# Mutating a minibinder against a Bacillales WGR domain-containing protein

The starting design is a 63-residue minibinder that lays its second strand alongside a strand of its target, a WGR domain-containing protein from Bacillales, while both of its helices add side-chain contacts. All structures and binding changes described here are computed, and none has been confirmed by measurement.

Target sequence: MIKMTKQVDDEVLYWEVWQDGKTLVIHYGTIGDTGETEEKKLSLFQKAEKFMDELAEEKANEGYDYLDEDELFELVVQYSYEEDQMEATLEKRHHVEDLMNECLGWTGNGACDGGDIGSGTANIVNSVIDVEKATQTIIEELKNNNLLEGVKIAYLNPEDEKYIALYPEGADFDLM

Starting binder: MARFFSRDFRRRRKNRRTIKIEAIASGGGVVRRLVVYLDFPSSNPRMKKKYERVYQKMLEKLQ

Computed backbone of the complex, before any changes:
């Protein structure tokens, strides 16, 4: 997969391409919006990686930059649980991981990296370009799935490696 | 185009690893233990840094 971005006025455009079998899927738009999806079939003479590289070079010539993964923000979605609820919470964590990966991915903002569970918390760990837009996307997705109750959302400030609480308003946040 | 073009094919949890982190402290005849299980793709370096932060937080909680 290749992902690229371009700053245009007050918005960030995204463009991404990945292989799905014998098809390249191209997805693009503005960060926070679902955008548009196109497909290109691979011919017998086309290698997916090489064709994706060629498409990315064309976008680079249009002023897009390759995504620098080191500039992504860590954004955490957390649930607390009592120990007799650990298995149910693990199932919820896996479900929320899939929801986060879908909603962040299809709005061009990021993806879910994984999670952890133990000692009273379950955390869903995401990497995102725009923290504020990602938080709004996540809140709406969780609300629509009846998963907003009891959730905390925070991001890691890369300067001091401390978490900054984002939801609910006025909440504190700790990994545990 | 009858099939969905899912991002799942690029973001699936294939090759995921579960890592157990355990921190133990004892004092005053009491043993305290914290356990966390991390699940991450084997190639994700950000989750390695997360492991270090989780372990340091566990040590703080046990003090």
């Amino acid at each position: 997969m290749i992902k690229m971005t371009k700053q245009v006025d007050d918005e960030v455009l995204y463009w991404e391409v990945w292989q799905d079998g014998k098809t390249l899927v191209i997805h693009y738009g503005t960060i926070g919006d679902t955008g548009e999806t196109e497909e290109k079939k691979l011919s017998l003479f086309q290698k997916a990686e090489k064709f994706m590289d060629e498409l990315a070079e064309e976008k680079a010539n249009e002023g897009y930059d390759y995504l620098d993964e080191d500039e992504l923000f860590e954004l955490v979605v957390q649930y607390s649980y009592e120990e007799d609820q650990m298995e149910a919470t693990l199932e919820k964590r896996h479900h929320v991981e899939d929801l986060m990966n879908e909603c962040l991915g299809w709005t061009g903002n990021g993806a879910c990296d994984g999670g952890d569970i133990g000692s009273g918390t379950a955390n869903i760990v995401n990497s995102v370009i725009d923290v504020e837009k990602a938080t709004q996307t996540i809140i709406e997705e969780l609300k629509n799935n009846n998963l907003l109750e009891g959730v905390k959302i925070a991001y890691l400030n890369p300067e001091d490696e401390k978490y900054i609480a984002l939801y609910p308003e006025g909440a504190d946040f700790d990994l545990m | 185009m009858a099939r969905f073009f899912s991002r799942d094919f690029r973001r699936r949890r294939k090759n995921r690893r579960t890592i157990k982190i355990e921190a133990i402290a004892s004092g005053g005849g009491v043993v305290r233990r914290l356990v966390v299980y991390l699940d991450f793709p084997s190639s994700n370096p950000r989750m390695k840094k997360k492991y270090e932060r989780v372990y340091q937080k566990m040590l703080e909680k046990l003090q």

Binder Val35, Tyr37 and Asp39 form backbone hydrogen bonds with target Ser119, Ile117 and Gly115, respectively. The binder's first helix rests against target Trp18, Val25 and Glu39. Its second helix presents basic side chains to target Glu69, Glu74, Asp113 and Asp116, then runs on to the target's terminal Met176.

Each round mutates the parent sequence, meaning the best binder so far.

## Round 1: alanine in place of Lys57

Lys57, in the second helix, forms a salt bridge with target Asp174 and leans on Met176. The complex bearing alanine here is predicted to be tighter than the starting one, so the mutation is kept.

Ala57 sits against target Leu175 and Met176. Binder Val36 also reaches that methionine, and binder Phe40 meets target Gly115. A small nonpolar side chain may let the target's hydrophobic tail settle in well enough to outweigh the lost salt bridge.

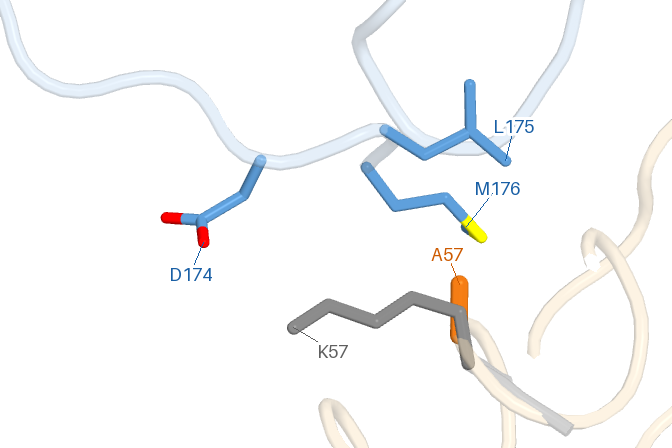
Alanine in place of Lys57 near target Asp174, Leu175 and Met176, with the old side chain gray, the new one orange and target residues blue. In every panel, a dashed line is a polar contact in that particular model; only those that persist from model to model count as bonds in the text.

## Round 2: methionine in place of Phe4, lysine in place of Tyr37

Phe4, just before the first helix, lies against target Val25 and Glu39, while Tyr37 covers target Met86. Introducing these mutations lowers predicted affinity, and both are dropped.

Met4 finds no lasting partner, and Lys37 keeps only the backbone bond to target Ile117. Lost aromatic packing is a likely cause, though either site could be responsible.

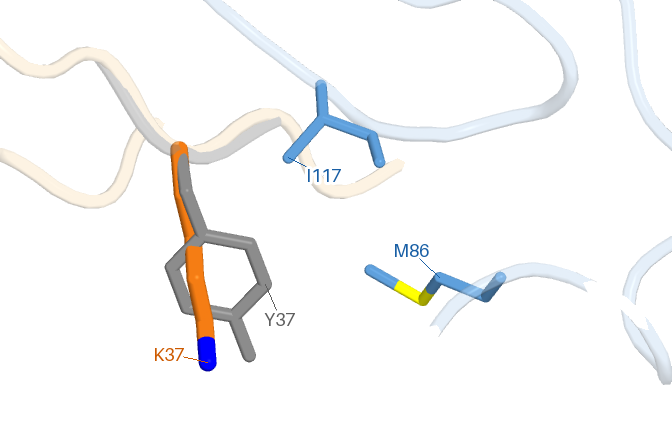
Lysine in place of Tyr37, with target Met86 and Ile117.

## Round 3: tyrosine in place of Arg16

Arg16, in the first strand, pairs with target Glu97. The mutation makes no appreciable difference to modelled complex formation, so the parent sequence stays.

Tyr16 only grazes target Cys112, Asp113 and Gly114. Binder Arg11 takes over the salt bridge, which may compensate.

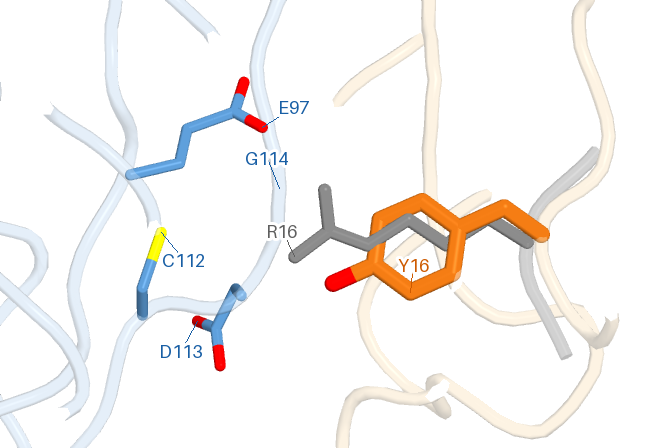
Tyrosine in place of Arg16, with target Glu97, Cys112, Asp113 and Gly114.

## Round 4: isoleucine in place of Arg10, methionine in place of Arg12, tyrosine in place of Asp39, serine in place of Met58

Arg10 brushes target Asn101, and Met58 rests on target Met176. Loop residue Arg12 and strand residue Asp39 form salt bridges with target Asp113 and Arg93, respectively. As a result of these mutations, predicted affinity falls sharply, and the set is discarded.

The variant cannot be placed reliably on the target, so there are no new contacts to interpret. Removing charge pairs and hydrophobic packing together may be too much, but no single mutation can be blamed.

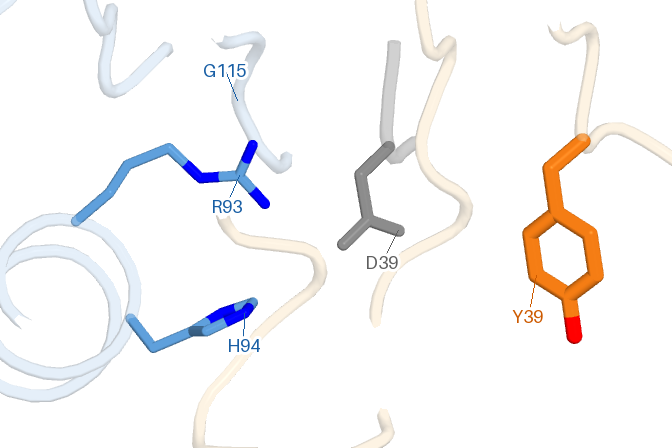
Tyrosine in place of Asp39, laid onto the earlier design's pose beside target Arg93, His94 and Gly115.

## Round 5: asparagine in place of Arg13, aspartate in place of Leu34

Loop residue Arg13 pairs with target Asp98, and Leu34, in the second strand, touches target Ser119 and Met176. Given these mutations, the variant is expected to roughly equal the parent sequence, and it is set aside.

Asn13 hydrogen-bonds to the backbone of target Cys112. Binder Asp34 and Lys61 bond to target Ser119, while binder Val35 lets go of it. The gains and losses plausibly cancel.

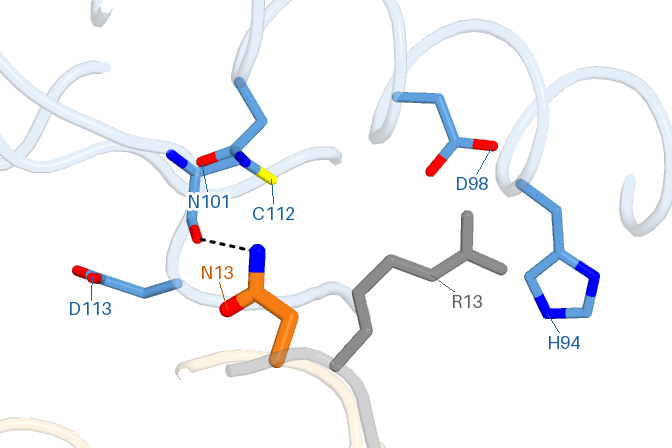
Asparagine in place of Arg13, near target His94, Asp98 and Cys112.

## Round 6: glutamate in place of Asp39

Asp39 holds target Arg93 through its side chain and Gly115 through its backbone. After this mutation, the binder shows a predicted gain in affinity, and Glu39 joins the parent sequence.

Glutamate preserves those interactions and adds a hydrogen bond to target His94, probably because its extra methylene carries the same charge farther. Elsewhere, binder Arg13 bonds to that histidine's backbone, and binder Arg46 pairs with target Glu69.

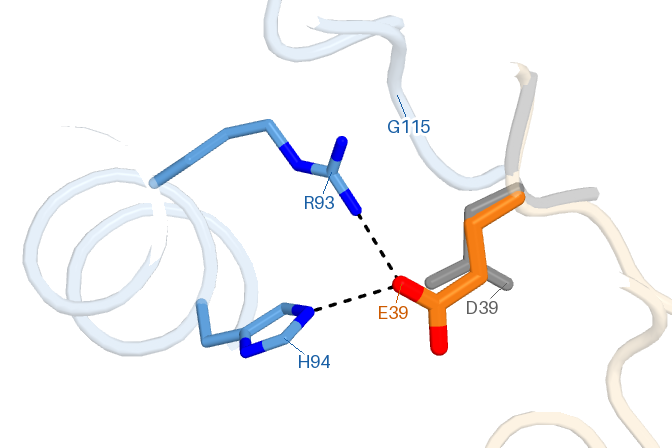
Glutamate in place of Asp39, with target Arg93, His94 and Gly115.

## Round 7: aspartate in place of Ser43, arginine in place of Lys50

Loop residue Ser43 has no stable partner, while Lys50, in the second helix, bridges target Glu74 and Asp116. The complex bearing both mutations is predicted to be tighter, and both are carried forward.

Arg50 keeps the salt bridges, lies against target Val125 and hydrogen-bonds to Tyr163. Binder Arg53 gives up its bond to that tyrosine, and binder Arg13 its bond to target His94. Arginine's longer reach and flat guanidinium group are the likelier explanation, since Asp43 makes no lasting contact, but neither mutation is tested alone.

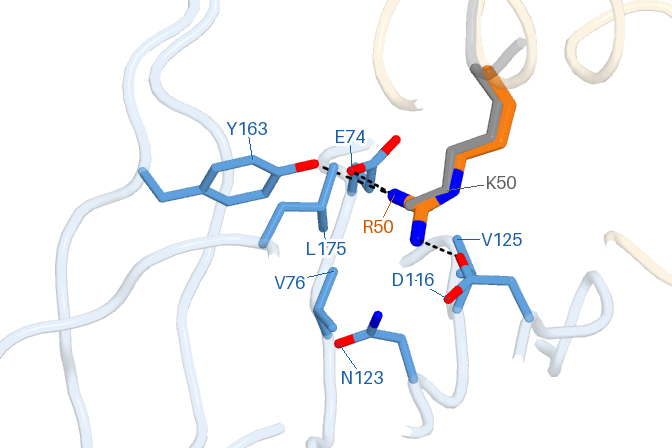
Arginine in place of Lys50, near target Glu74, Asp116, Val125 and Tyr163.

## Round 8: aspartate in place of Arg11, isoleucine in place of Val35

Arg11, in the first helix, has no regular target contact, and Val35 bonds to target Ser119 through its backbone. Introducing the pair leaves predicted affinity about where it was, so neither is kept.

Asp11 is equally unengaged and Ile35 makes the same backbone bonds, so the target probably sees little change.

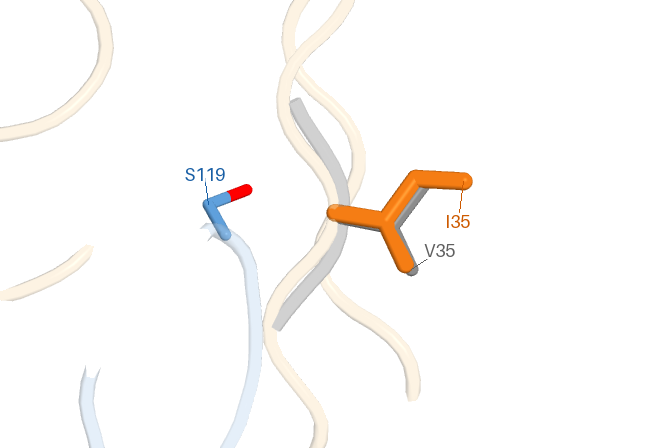
Isoleucine in place of Val35, with target Ser119.

## Round 9: isoleucine in place of Val35

Here Val35, the backbone partner of target Ser119, changes alone. The computed consequence for binding is negligible, and the parent sequence stands.

The strand pairing persists, and binder Phe9 picks up a contact with target Gly105. Valine and isoleucine are both beta-branched and suit strands, which likely makes them interchangeable here.

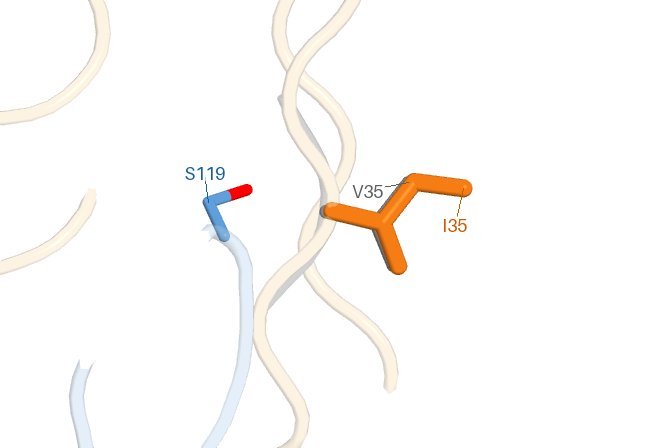
Isoleucine in place of Val35, beside target Ser119.

## Round 10: histidine in place of Phe5, arginine in place of Phe9, valine in place of Arg10, aspartate in place of Arg11

All four sit in the first helix. Phe5 nestles against target Val25, Thr37, Glu39 and Trp106. Binder Arg10 skims target Met1, and the other two have no consistent contact. As a result of these mutations, predicted affinity decreases, and they are dropped.

The binder shifts, and none of the new side chains holds the target. Binder Arg7 loses target Glu16 and Trp18, and binder Glu39 comes near the like-charged target Glu97. Those changes seem to outweigh new packing of binder Met47 on target Asp113 and binder Arg50 on target Leu175.

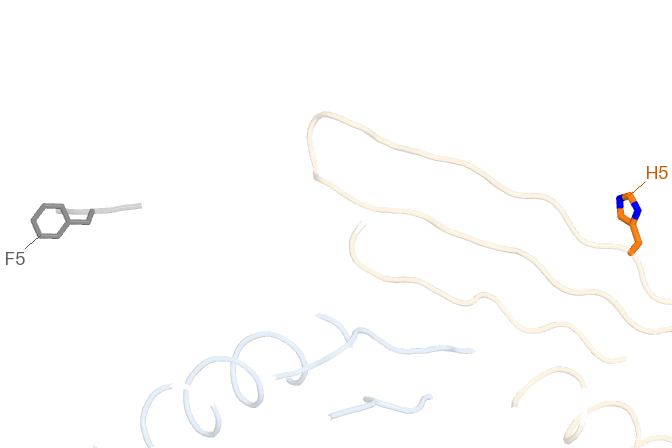
Histidine in place of Phe5, with the old binder laid onto the new pose and no target residue close enough to draw.

## Round 11: aspartate in place of Lys20, glycine in place of Lys48

Neither Lys20 in the first strand nor Lys48 in the second helix steadily touches the target. Given these mutations, the variant is expected to match the parent sequence, which is retained.

Both new residues stay out of the interface, which probably explains the tolerance. Binder Tyr37 adds packing against target Ile117 without evident benefit.

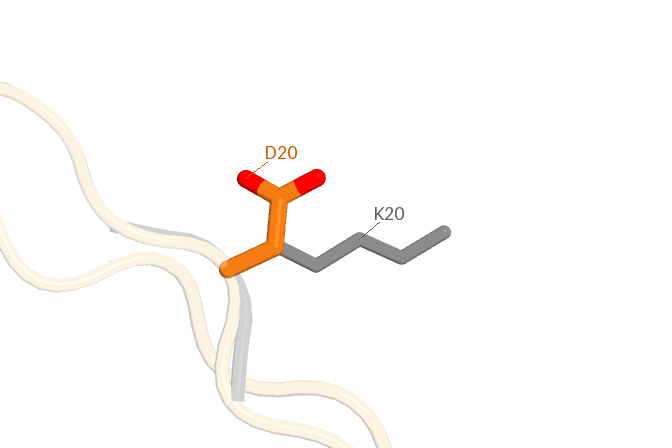
Aspartate in place of Lys20, with no target residue near enough to show.

## Round 12: histidine in place of Phe5

Phe5, with its ring against target Val25, Thr37, Glu39 and Trp106, now changes alone. The resulting binder shows predicted parity with the parent sequence and is not adopted.

His5 still touches target Val25 and Glu39, and hydrogen-bonds to target Asp20 and Glu39, apparently trading some packing for polar contacts. This mutation alone therefore does not explain round 10.

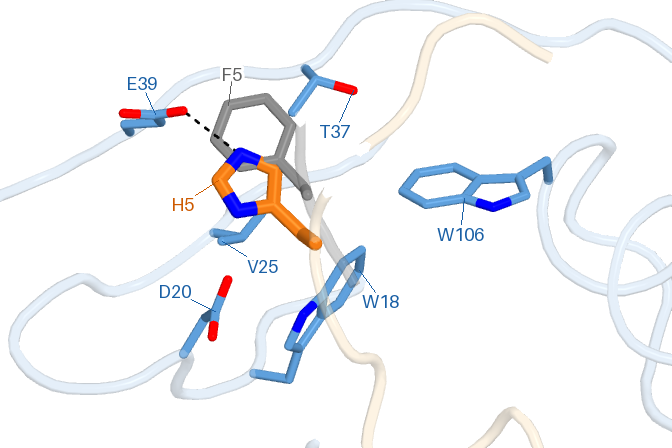
Histidine in place of Phe5, near target Asp20, Val25, Glu39 and Trp106.

## Round 13: isoleucine in place of Val35, glycine in place of Phe40

Val35 pairs with target Ser119, and Phe40, farther along the strand, lightly contacts target Asp113. The modelled complex is about as tight with these mutations as without, so the parent sequence stays.

Ile35 keeps the backbone bonds, and Gly40 skims target Asp113 and Gly114, suggesting the ring contributes little here. Binder Arg50 loses its salt bridge to target Glu74 at no apparent cost.

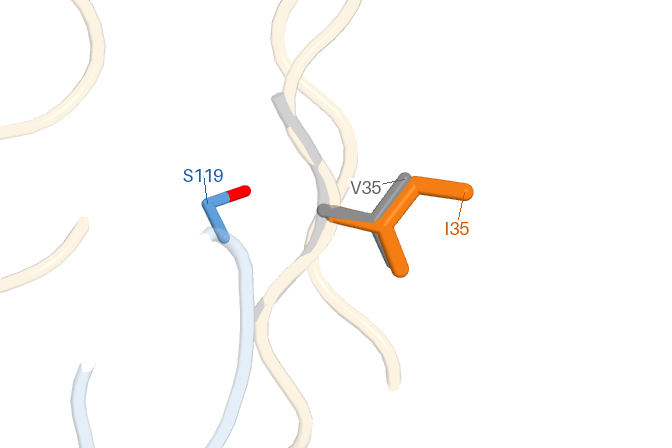
Isoleucine in place of Val35, next to target Ser119.

## Round 14: valine in place of Arg10

Arg10 makes only glancing contact with target Met1. Introducing valine maintains predicted affinity, and the mutation is not kept.

Val10 has no steady partner, but there was probably little to lose. The round 10 loss now points toward Arg9 in the binder or a combined effect.

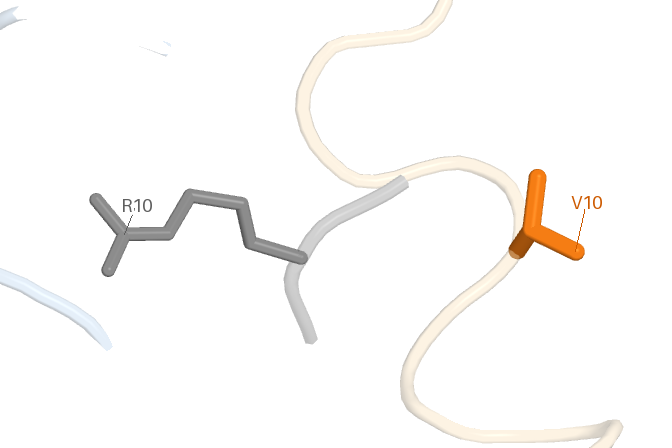
Valine in place of Arg10, with the old binder laid onto the new pose and no target residue within drawing range.

## Round 15: tyrosine in place of Arg7, asparagine in place of Arg46

Arg7, in the first helix, pairs with target Glu16 and contacts Trp18 and Gly105, close to the target's positive Lys3. Binder Arg46, in the second helix, bridges target Glu69 and Asp113 and bonds to Ser127. The mutations have no clear consequence for computed binding, and neither is retained.

Tyr7 hydrogen-bonds to target Glu16 and lies against Trp18, Gly105 and Trp106, while binder Asn46 hardly reaches the target. Either tyrosine offsets the lost salt bridges, or they are worth less than they look.

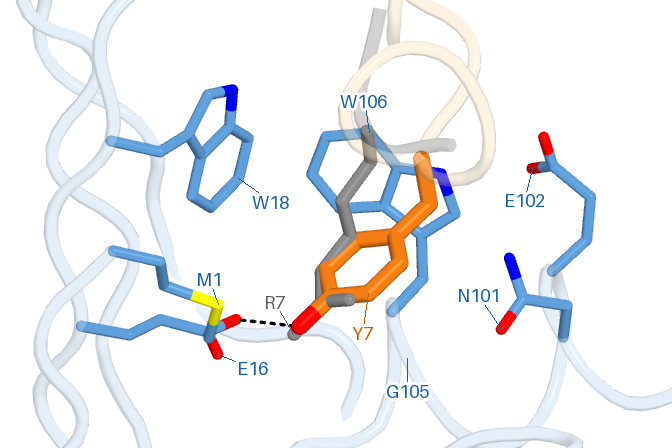
Tyrosine in place of Arg7, near target Glu16, Trp18, Gly105 and Trp106.

## Round 16: isoleucine in place of Arg7

This mutation removes the arginine that reaches target Glu16, Trp18 and Gly105. Predicted affinity holds, and the parent sequence is unchanged.

Ile7 makes no lasting contact, binder Phe5 leaves target Val25 and Glu39, and binder Lys61 gains a bond to the backbone of target Met176. Relief of repulsion from target Lys3 may help, but the contacts do not fully explain the tolerance.

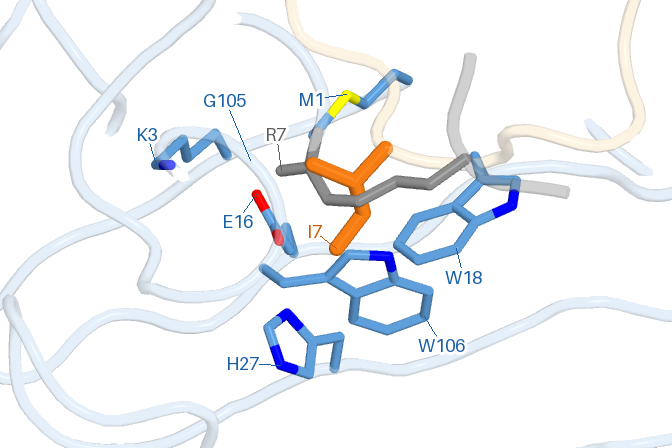
Isoleucine in place of Arg7, near target Lys3, Glu16, Trp18 and Gly105.

## Round 17: arginine in place of Ser6, leucine in place of Lys49

Ser6, in the first helix, brushes target Trp18, while Lys49, in the second, has no stable partner. Given these mutations, the variant is expected to bind like the parent sequence, and it is set aside.

Arg6 only grazes target Trp18, Asp20 and Glu102, and binder Leu49 stays unengaged. Both positions appear peripheral.

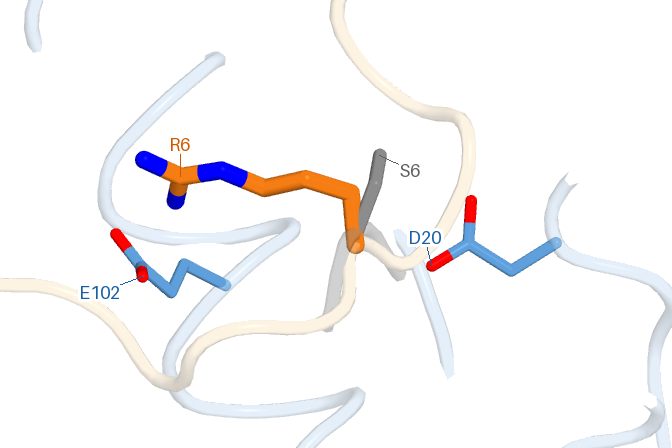
Arginine in place of Ser6, with target Asp20 and Glu102.

## Round 18: asparagine in place of Arg3

Arg3, in the opening loop, has no persistent target contact. After the mutation, predicted affinity is level with the parent sequence, which stays.

Asn3 finds no partner either. Binder Phe5 slips off target Val25 and Glu39, and binder Arg7 is no longer close to target Lys3, again suggesting that this end can rearrange cheaply.

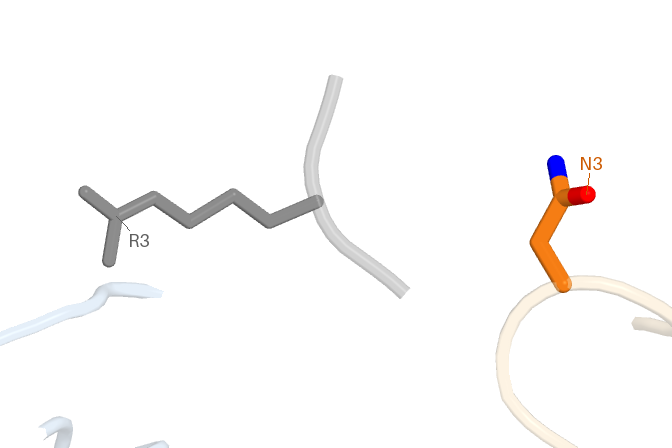
Asparagine in place of Arg3, with the old binder laid onto the new pose and no target residue close enough to show.

## Round 19: leucine in place of Phe4, isoleucine in place of Val35, glycine in place of Lys48, tyrosine in place of Arg50

In this parent sequence, Phe4 and Lys48 lack steady contacts, and Val35 pairs with target Ser119. Arg50 bridges target Glu74 and Asp116 and also contacts Val125 and Tyr163. The complex bearing all four mutations is predicted to be tighter, and they are kept.

Tyr50 lies against target Glu74, Asp116, Val125 and Leu175 and hydrogen-bonds to Asp116. Binder Arg53 regains target Tyr163, and binder Leu4 meets target Val25. Contacts at binder positions 35 and 48 are unchanged, and both mutations appeared in neutral variants earlier. New packing by Tyr50, Leu4 or both is thus the likely source, though neither is isolated.

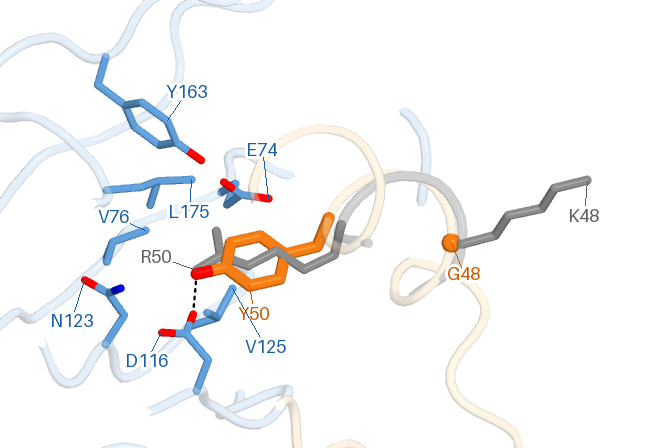
Tyrosine in place of Arg50 and glycine in place of Lys48, with target residues including Glu74, Asp116, Val125 and Leu175.

## The resulting design

The round 19 variant is the best overall, with a confidently modelled interface and far better predicted binding than the start. It carries Leu4, Ile35, Glu39, Asp43, Gly48, Tyr50 and Ala57.

Final binder: MARLFSRDFRRRRKNRRTIKIEAIASGGGVVRRLIVYLEFPSDNPRMGKYYERVYQAMLEKLQ

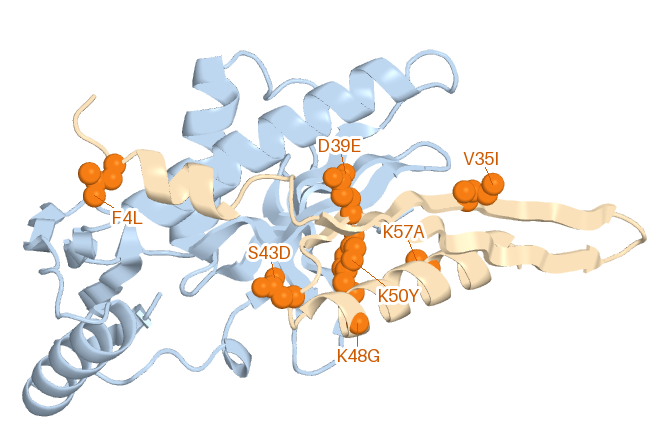
The whole final complex, with the target pale blue, the binder pale orange and side chains that differ from the start as orange spheres.

## What this target wants from a binder

The predictions favor a strand whose positions 35, 37 and 39 pair with the backbone of target Ser119, Ile117 and Gly115. Valine or isoleucine serves at 35, and tyrosine at 37 is probably worth keeping over target Met86. At 39, glutamate is favored over aspartate, reaching both Arg93 and His94 of the target.

In the second helix, they favor alanine over lysine at 57, beside target Leu175 and Met176. Position 50 appears to suit a large side chain that combines a polar interaction at target Asp116 with packing on Val125, and it need not be charged. That evidence comes from combined mutations, so it is less direct than for 39 and 57.

The first helix tolerates the single substitutions tried, and changes away from the interface do little. The predictions argue against rewriting much of that helix at once, replacing the aromatics at 4 and 37 with methionine and lysine together, or stripping the charge pairs at 12 and 39 along with the hydrophobic contact at 58.